The target is prolyl 4-hydroxylase 4 from stony corals (Scleractinia), possibly a single domain of it: MLAGNLSGLPWKLSEPVSLTKYTLNQKYELHFDSGFAIAGGRMKRDATFLVYLNSVLRGGETIFPCCLNNSDAEFPCVPNGKPLLKDICHQEEFLKVSPQARTCLVFFNHEEQGGELHLRSLHGSCPVVNQEKWIVQIWLHREPWGSGISDFW

The starting design is a 71-residue minibinder: MIVIIREDEPESEVPSLPGVVSVDVEDDDFEDVEIYLFFDDDGNFYLIIRIDDDQELFLAISQEVLERARR

Modelled complex:
Amino acid sequence: MLAGNLSGLPWKLSEPVSLTKYTLNQKYELHFDSGFAIAGGRMKRDATFLVYLNSVLRGGETIFPCCLNNSDAEFPCVPNGKPLLKDICHQEEFLKVSPQARTCLVFFNHEEQGGELHLRSLHGSCPVVNQEKWIVQIWLHREPWGSGISDFW
Amino acid sequence: MIVIIREDEPESEVPSLPGVVSVDVEDDDFEDVEIYLFFDDDGNFYLIIRIDDDQELFLAISQEVLERARR
């Protein structure tokens, strides 16, 4: 699957690439891509690349409730108080990205120097309405996946 | 920071790679999907998605844009 740049190093940073399909009324509640518990520690996904393969006219938005639409103002975001999508997907104040074919979202899940979760990376997928939504997701780690150097903290 | 890159929008900072082929994905049945990704020596990111050997999506994201997204 992955050809890698001439050396293959970026391939080793990536988990296996994910192809995901959402159908009628499917959604994905707010979460972080990184920091969840697994056997032997916590997963540390440094960056997420999310590619929309098709356009979705109604619903299916990727919502970032800790990022305000058209504003740089700080927004307090409490990870343990994640609101439900039904309560926020219709609100205009939060950053929502409508699925448009050939669009890639790039976001980093950890603060650069401290390794702490980047709270603004909290996101979810609003329900799709009478359409399919296809995405490709790529999670990159700071160290080669499966190397002797652990990415877990 | 979240960066949104569209191949035909200014935010993409205009891909500079020769031979980039834009591919529209119109079919809701993706049977043969190949995905390649890599970084070059300068830290630029490249993503190639080929569908049914007939369509190809190519995205190039400069190191500068990636650093901006990290901050």

The site is a largely hydrophobic sheet on the target, including F49, V51, V106, F108 and I138, with P10 and the charged D46 and R102 around it. The binder's first strand pairs with the target's strand at C104 and V106, while its other strands and its helix rest on the sheet. All structures and binding effects here are computed, and none has been measured. Each design is compared with the parent sequence, meaning the best one so far.

## Design 1: strands and helix

What does I5V/F45V/R70Y do? The binder's I5 touches target V106, F45 touches target F49, and R70 forms a salt bridge with target D46. The combination is predicted to be deleterious, and no reliable pose emerges. A smaller residue at 45 or the lost charge could be responsible.

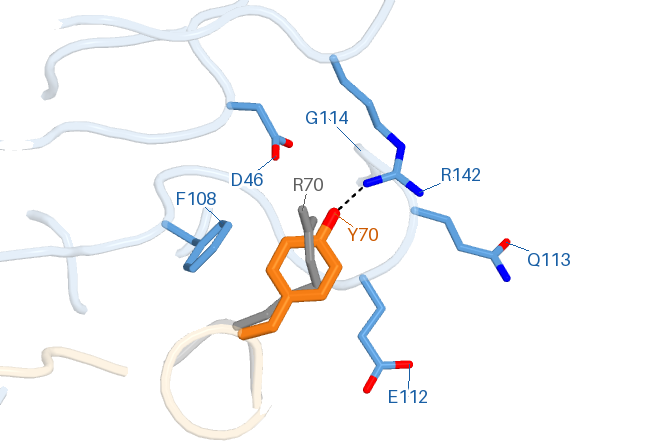
R70Y near target D46, F108 and E112, with the old side chain gray, the new one orange and target residues blue. Each close-up shows one of several predicted models, with close polar atoms joined by dashes; the text follows the consensus of the predictions, so the two can differ.

## Design 2: three hydrophobic swaps

How does V20L/L37M/L57I fare? The binder's V20 has no steady contact, L37 meets target P10 and I138, and L57 lies against target R102. This design comes out ahead in the prediction and becomes the parent sequence. L20 reaches target W11, M37 adds target W11 and S14, and I57 keeps the old contact. Longer side chains probably cover this patch better.

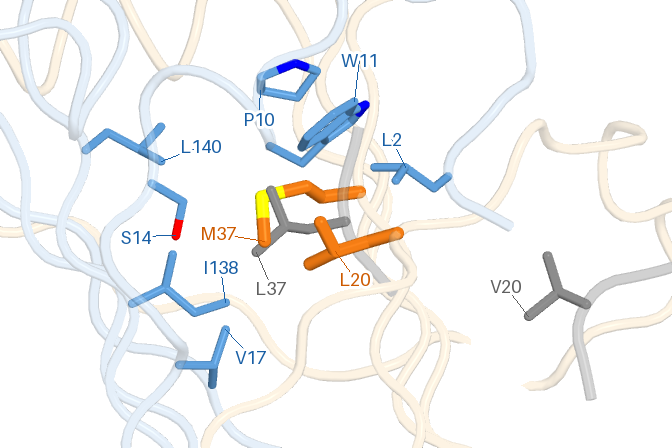
L37M and V20L beside target P10, W11, S14 and I138.

## Design 3: two glutamates

Does E26Q/E56D matter? The binder's E26 only grazes target residues 18 to 20, and E56 hydrogen-bonds to target R102 through the backbone. The result is predicted to be neutral, so the parent sequence stays. Q26 has no steady partner, and D56 keeps a bond that needs no particular side chain.

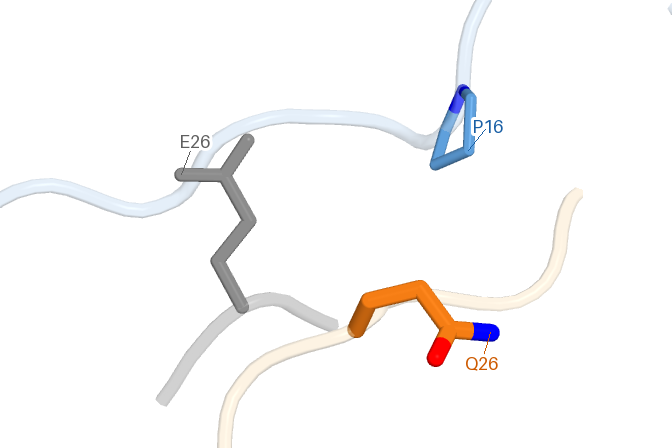
E26Q near target P16, with the old binder laid onto the new pose.

## Design 4: aromatics and a leucine

What follows from G19F/I35W/R70L? The binder's G19 has no lasting contact, I35 touches target V17, and R70 pairs with target D46. The predicted loss is large, with no dependable pose. The new rings may crowd their surroundings, and leucine cannot make a salt bridge.

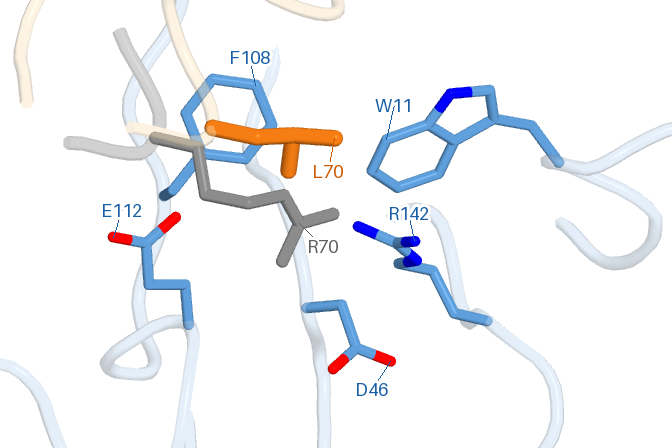
R70L among target D46, F108, E112 and R142.

## Design 5: two loops

What about E7D/V23Q? The binder's E7 has a backbone hydrogen bond and a salt bridge to target R102, while V23 has no regular partner. Predicted affinity increases, and both changes carry forward. D7 preserves those interactions, and Q23 hydrogen-bonds to the backbone of target V17 and L19. That new polar anchor is the likelier source of the gain.

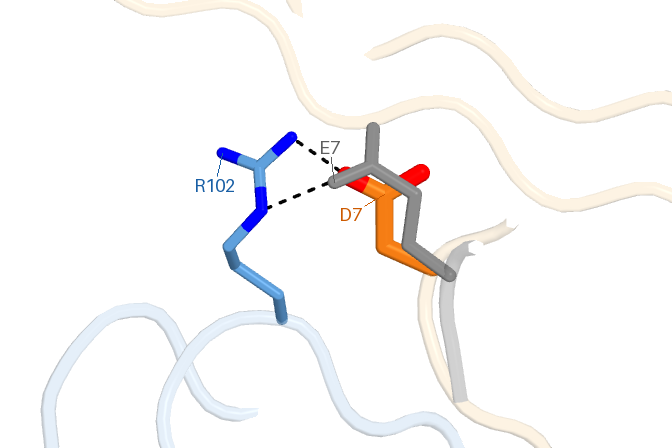
E7D next to target R102.

## Design 6: one longer, one shorter

How does D29E/I49V compare? The binder's D29 rests on target W134 near the like-charged E132, and I49 sits on target V51 and V136. The pair ranks worse. E29 loses steady contact and V49 merely brushes target L53, suggesting that valine is too short to fill this spot.

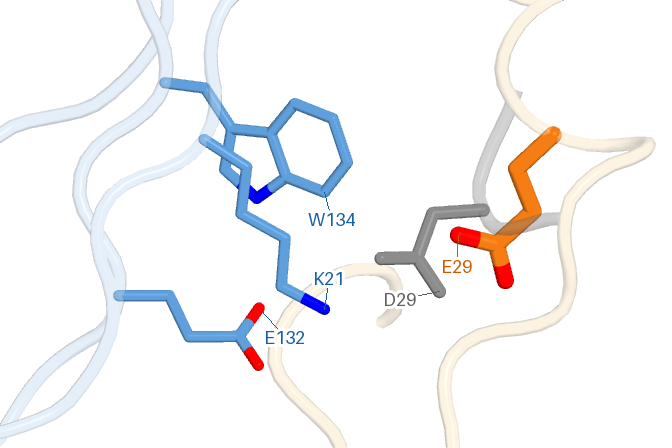
D29E near target K21, E132 and W134.

## Design 7: a loop and the C-terminal end

What happens with F30Y/L66V/R71L? The binder's F30 touches target W134, L66 touches target F49, and R71 makes a backbone hydrogen bond to target R120. This design falls far behind in the prediction and has no trustworthy pose. Valine's shorter reach and poorer fit in helices could contribute.

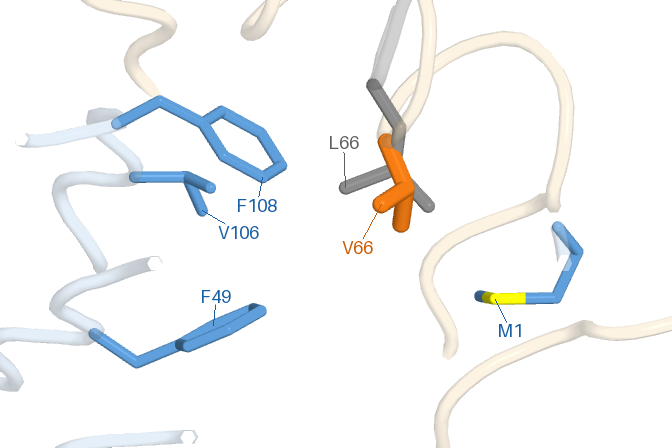
L66V near target F49, V106 and F108.

## Design 8: rings on two strands

Where does I4F/L17M/I35F land? The binder's I4 lies on target V97 and L105, L17 has no steady contact, and I35 meets target V17. The outcome is a predicted loss. F4 keeps the same partners, M17 skims target G8, and F35 adds target V136. Binder R70 loses a backbone bond to target H118, but the contacts offer no clear explanation.

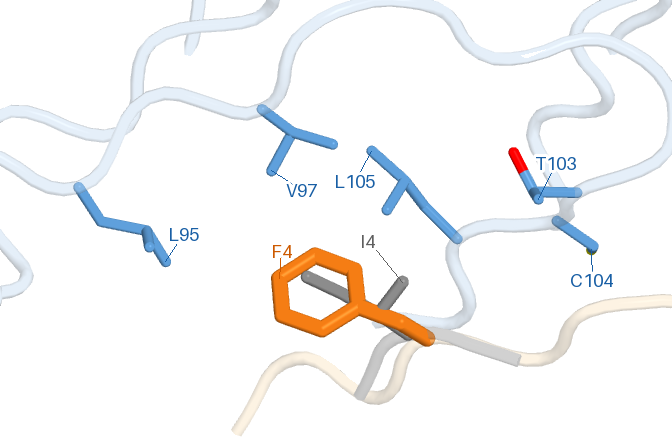
I4F beside target L95, V97 and L105.

## Design 9: two phenylalanines

What is the effect of F38Y/F45L? The binder's F38 grazes target P10, while F45 contacts target P10 and F49. Predicted affinity decreases. Y38 has no stable contact, L45 keeps only target F49, and binder M37 loses target W11 and S14. The ring at 45 may help hold this patch together.

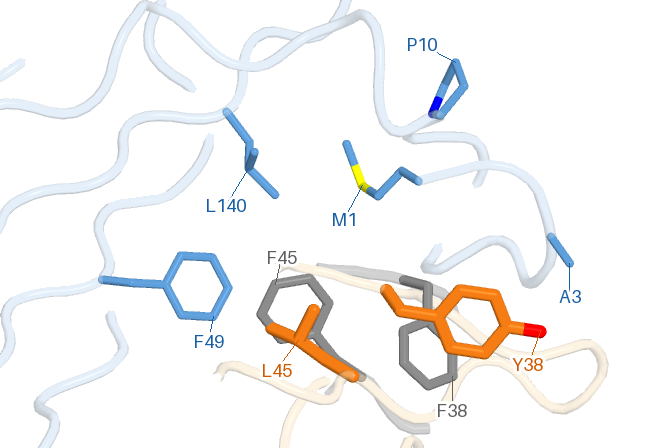
F45L and F38Y near target P10, F49 and L140.

## Design 10: the N-terminal isoleucines

How does the interface respond to I2F/I4K? The binder's I2 nestles against target F64, L95 and F107, and I4 against target V97 and L105. The design ranks worse, and its pose shifts. F2 retains only target L95, while K4 trades target V97 for T103. A rigid ring and a charge probably suit this greasy edge poorly.

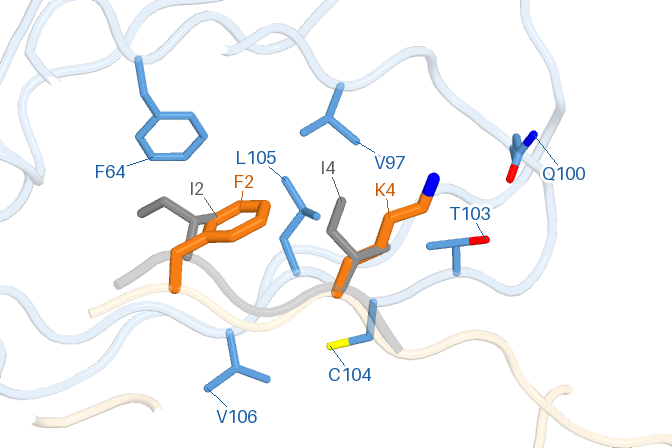
I2F and I4K near target F64, V97, T103 and L105.

## Design 11: histidine, asparagine and tryptophan

What comes of I5H/D27N/A69W? The binder's I5 touches target V106, D27 forms a salt bridge with target K21, and A69 meets target F108. Together the changes are predicted to be deleterious. H5 keeps its backbone pairing but leaves target V106, N27 exchanges the salt bridge for contact with target W134, and W69 moves to target V106. The lost charge or the added bulk could be the cause.

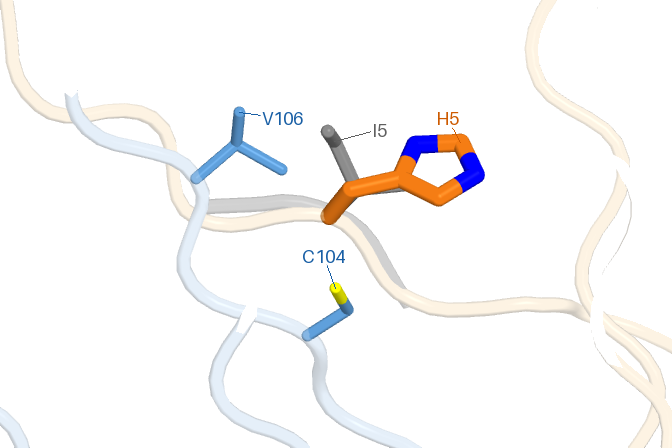
I5H beside target C104 and V106.

## Design 12: positions 38 and 69

Does F38L/A69H make a difference? The binder's F38 is barely in reach of target P10, and A69 sits on target F108. This pair comes out behind in the prediction. L38 has no steady partner, H69 hardly meets target F108, and binder M37 and F45 lose target P10. Histidine may fit poorly where alanine allows a close approach.

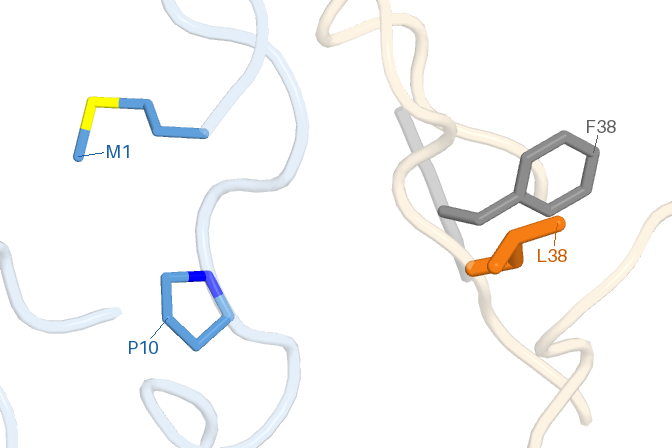
F38L near target M1 and P10.

## Design 13: the pairing strand and a loop

What does I5V/L17R bring? The binder's I5 pairs with the backbone of target C104 and touches target V106, while L17 has no lasting contact. The design ranks better and becomes the parent sequence. V5 keeps the pairing but not the V106 contact, R17 finds no steady partner, and binder L59 gains target V51. The contacts leave the gain largely unexplained, though I5V alone now seems an unlikely cause of the loss in design 1.

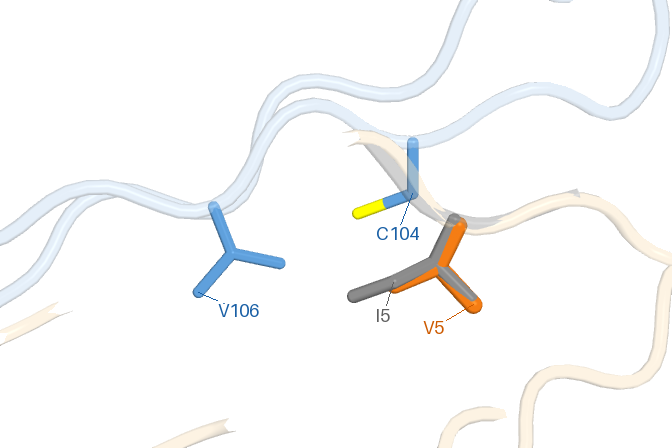
I5V alongside target C104 and V106.

## Design 14: the N-terminus, a loop and a strand

How does M1G/P18T/F39L turn out? The binder's M1 brushes target V106, F107 and R120, P18 has no steady contact, and F39 touches target P10 and L140. The set is predicted to be beneficial and is kept. G1 and T18 make little contact, and L39 retains target P10. Binder I61 gains target V106 and R70 bonds to the backbone of target H110, so less bulk may let the binder settle better.

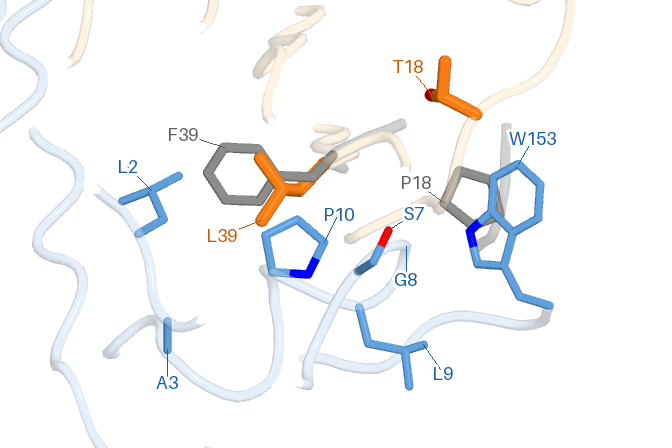
F39L and P18T near target G8, L9 and P10.

## Design 15: three aliphatic contacts

What results from I4V/L39R/L66F? The binder's I4 contacts target V97 and L105, L39 target P10, and L66 target F49 and F108. Predicted affinity decreases sharply, and no pose can be assigned with confidence. A charge at 39 or altered size at 4 or 66 could each disturb the hydrophobic fit.

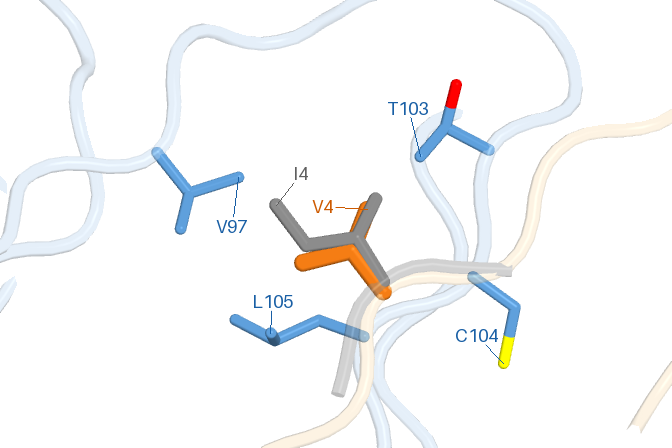
I4V near target V97, T103 and L105.

## Design 16: three smaller side chains

And R6Q/I49V/A69G? The binder's R6 hydrogen-bonds to target Q100, I49 covers target V51 and V136, and A69 meets target V106 and F108. This is a predicted loss. Q6 drops the hydrogen bond, V49 and G69 barely reach the target, and binder L59, I61 and L66 also lose contacts. Trimming probably loosens the whole hydrophobic face.

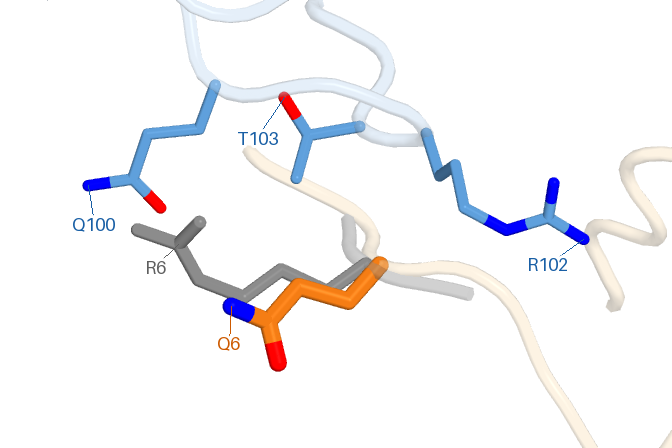
R6Q near target Q100, R102 and T103.

## Design 17: around the aromatic patch

What does F45N/L66M/R70F do? The binder's F45 touches target P10, F49 and L140, L66 target F49 and F108, and R70 bonds to target D46 and H110. The design ranks worse, with a shifted pose. N45 hydrogen-bonds to the backbone of target L6, M66 adds target L6 and V106, and F70 still touches target F108 and E112. These contacts apparently cannot replace the ring at 45 and the polar bonds at 70.

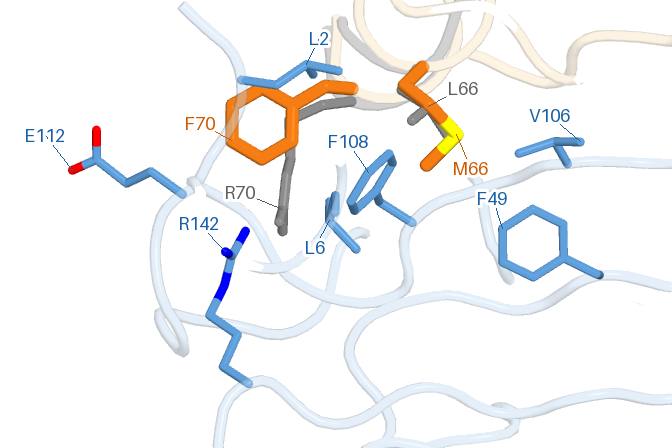
R70F and L66M near target L6, F49, F108 and E112.

## Design 18: trading a methyl group

Does I2V/V25I register? The binder's I2 lies on target F64, L95 and F107, and V25 on target L19. The prediction is essentially unchanged, and the parent sequence stays. V2 keeps the same partners and I25 adds target V17, so either branched residue seems acceptable at both positions.

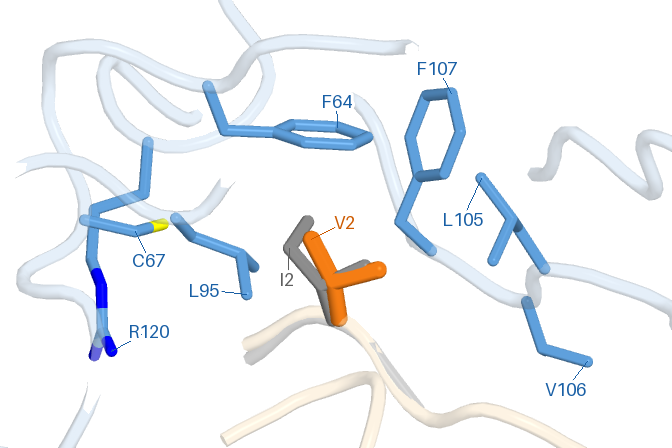
I2V beside target F64, L95 and F107.

## What the target wants

The best design is design 14, which combines V20L/L37M/L57I, E7D/V23Q, I5V/L17R and M1G/P18T/F39L. It ranks far better than the start and has a confidently predicted interface.

Its sequence is: GIVIVRDDEPESEVPSRTGLVSQDVEDDDFEDVEIYMFLDDDGNFYLIIRIDDDQEIFLAISQEVLERARR

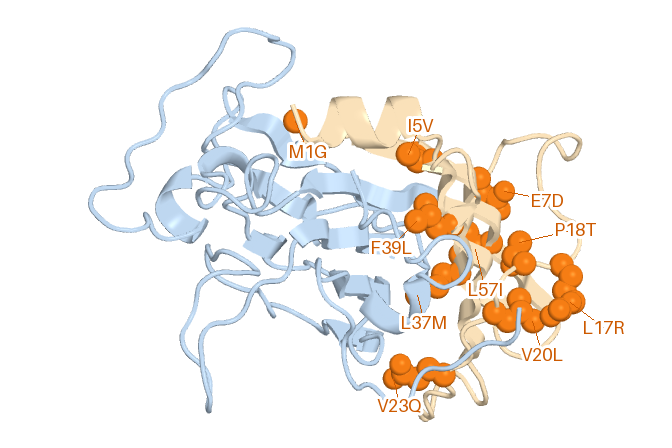
The final complex, with the target pale blue, the binder pale orange and side chains that differ from the start shown as orange spheres.

Because the changes come in groups, preferences at single positions are inferences. The predictions favor a binder strand paired with target R102, C104 and V106, with isoleucine or valine at binder positions 2 and 5 and isoleucine at 4. They favor a well-filled hydrophobic face: binder M37 and L39 at target P10, F45 and L66 on target F49, I49 on target V51 and V136, and a small A69 against target F108.

Around that face, they favor an acid at binder position 7 for target R102, glutamine at 23 for the backbone of target V17, and arginines at 6 and 70 for target Q100 and D46. The changes to avoid are those seen only in lower-ranked designs: shrinking binder F45 or I49, putting aromatics at 2, 4 or 35, introducing charge at 4 or 39, and replacing L66, A69 or R70.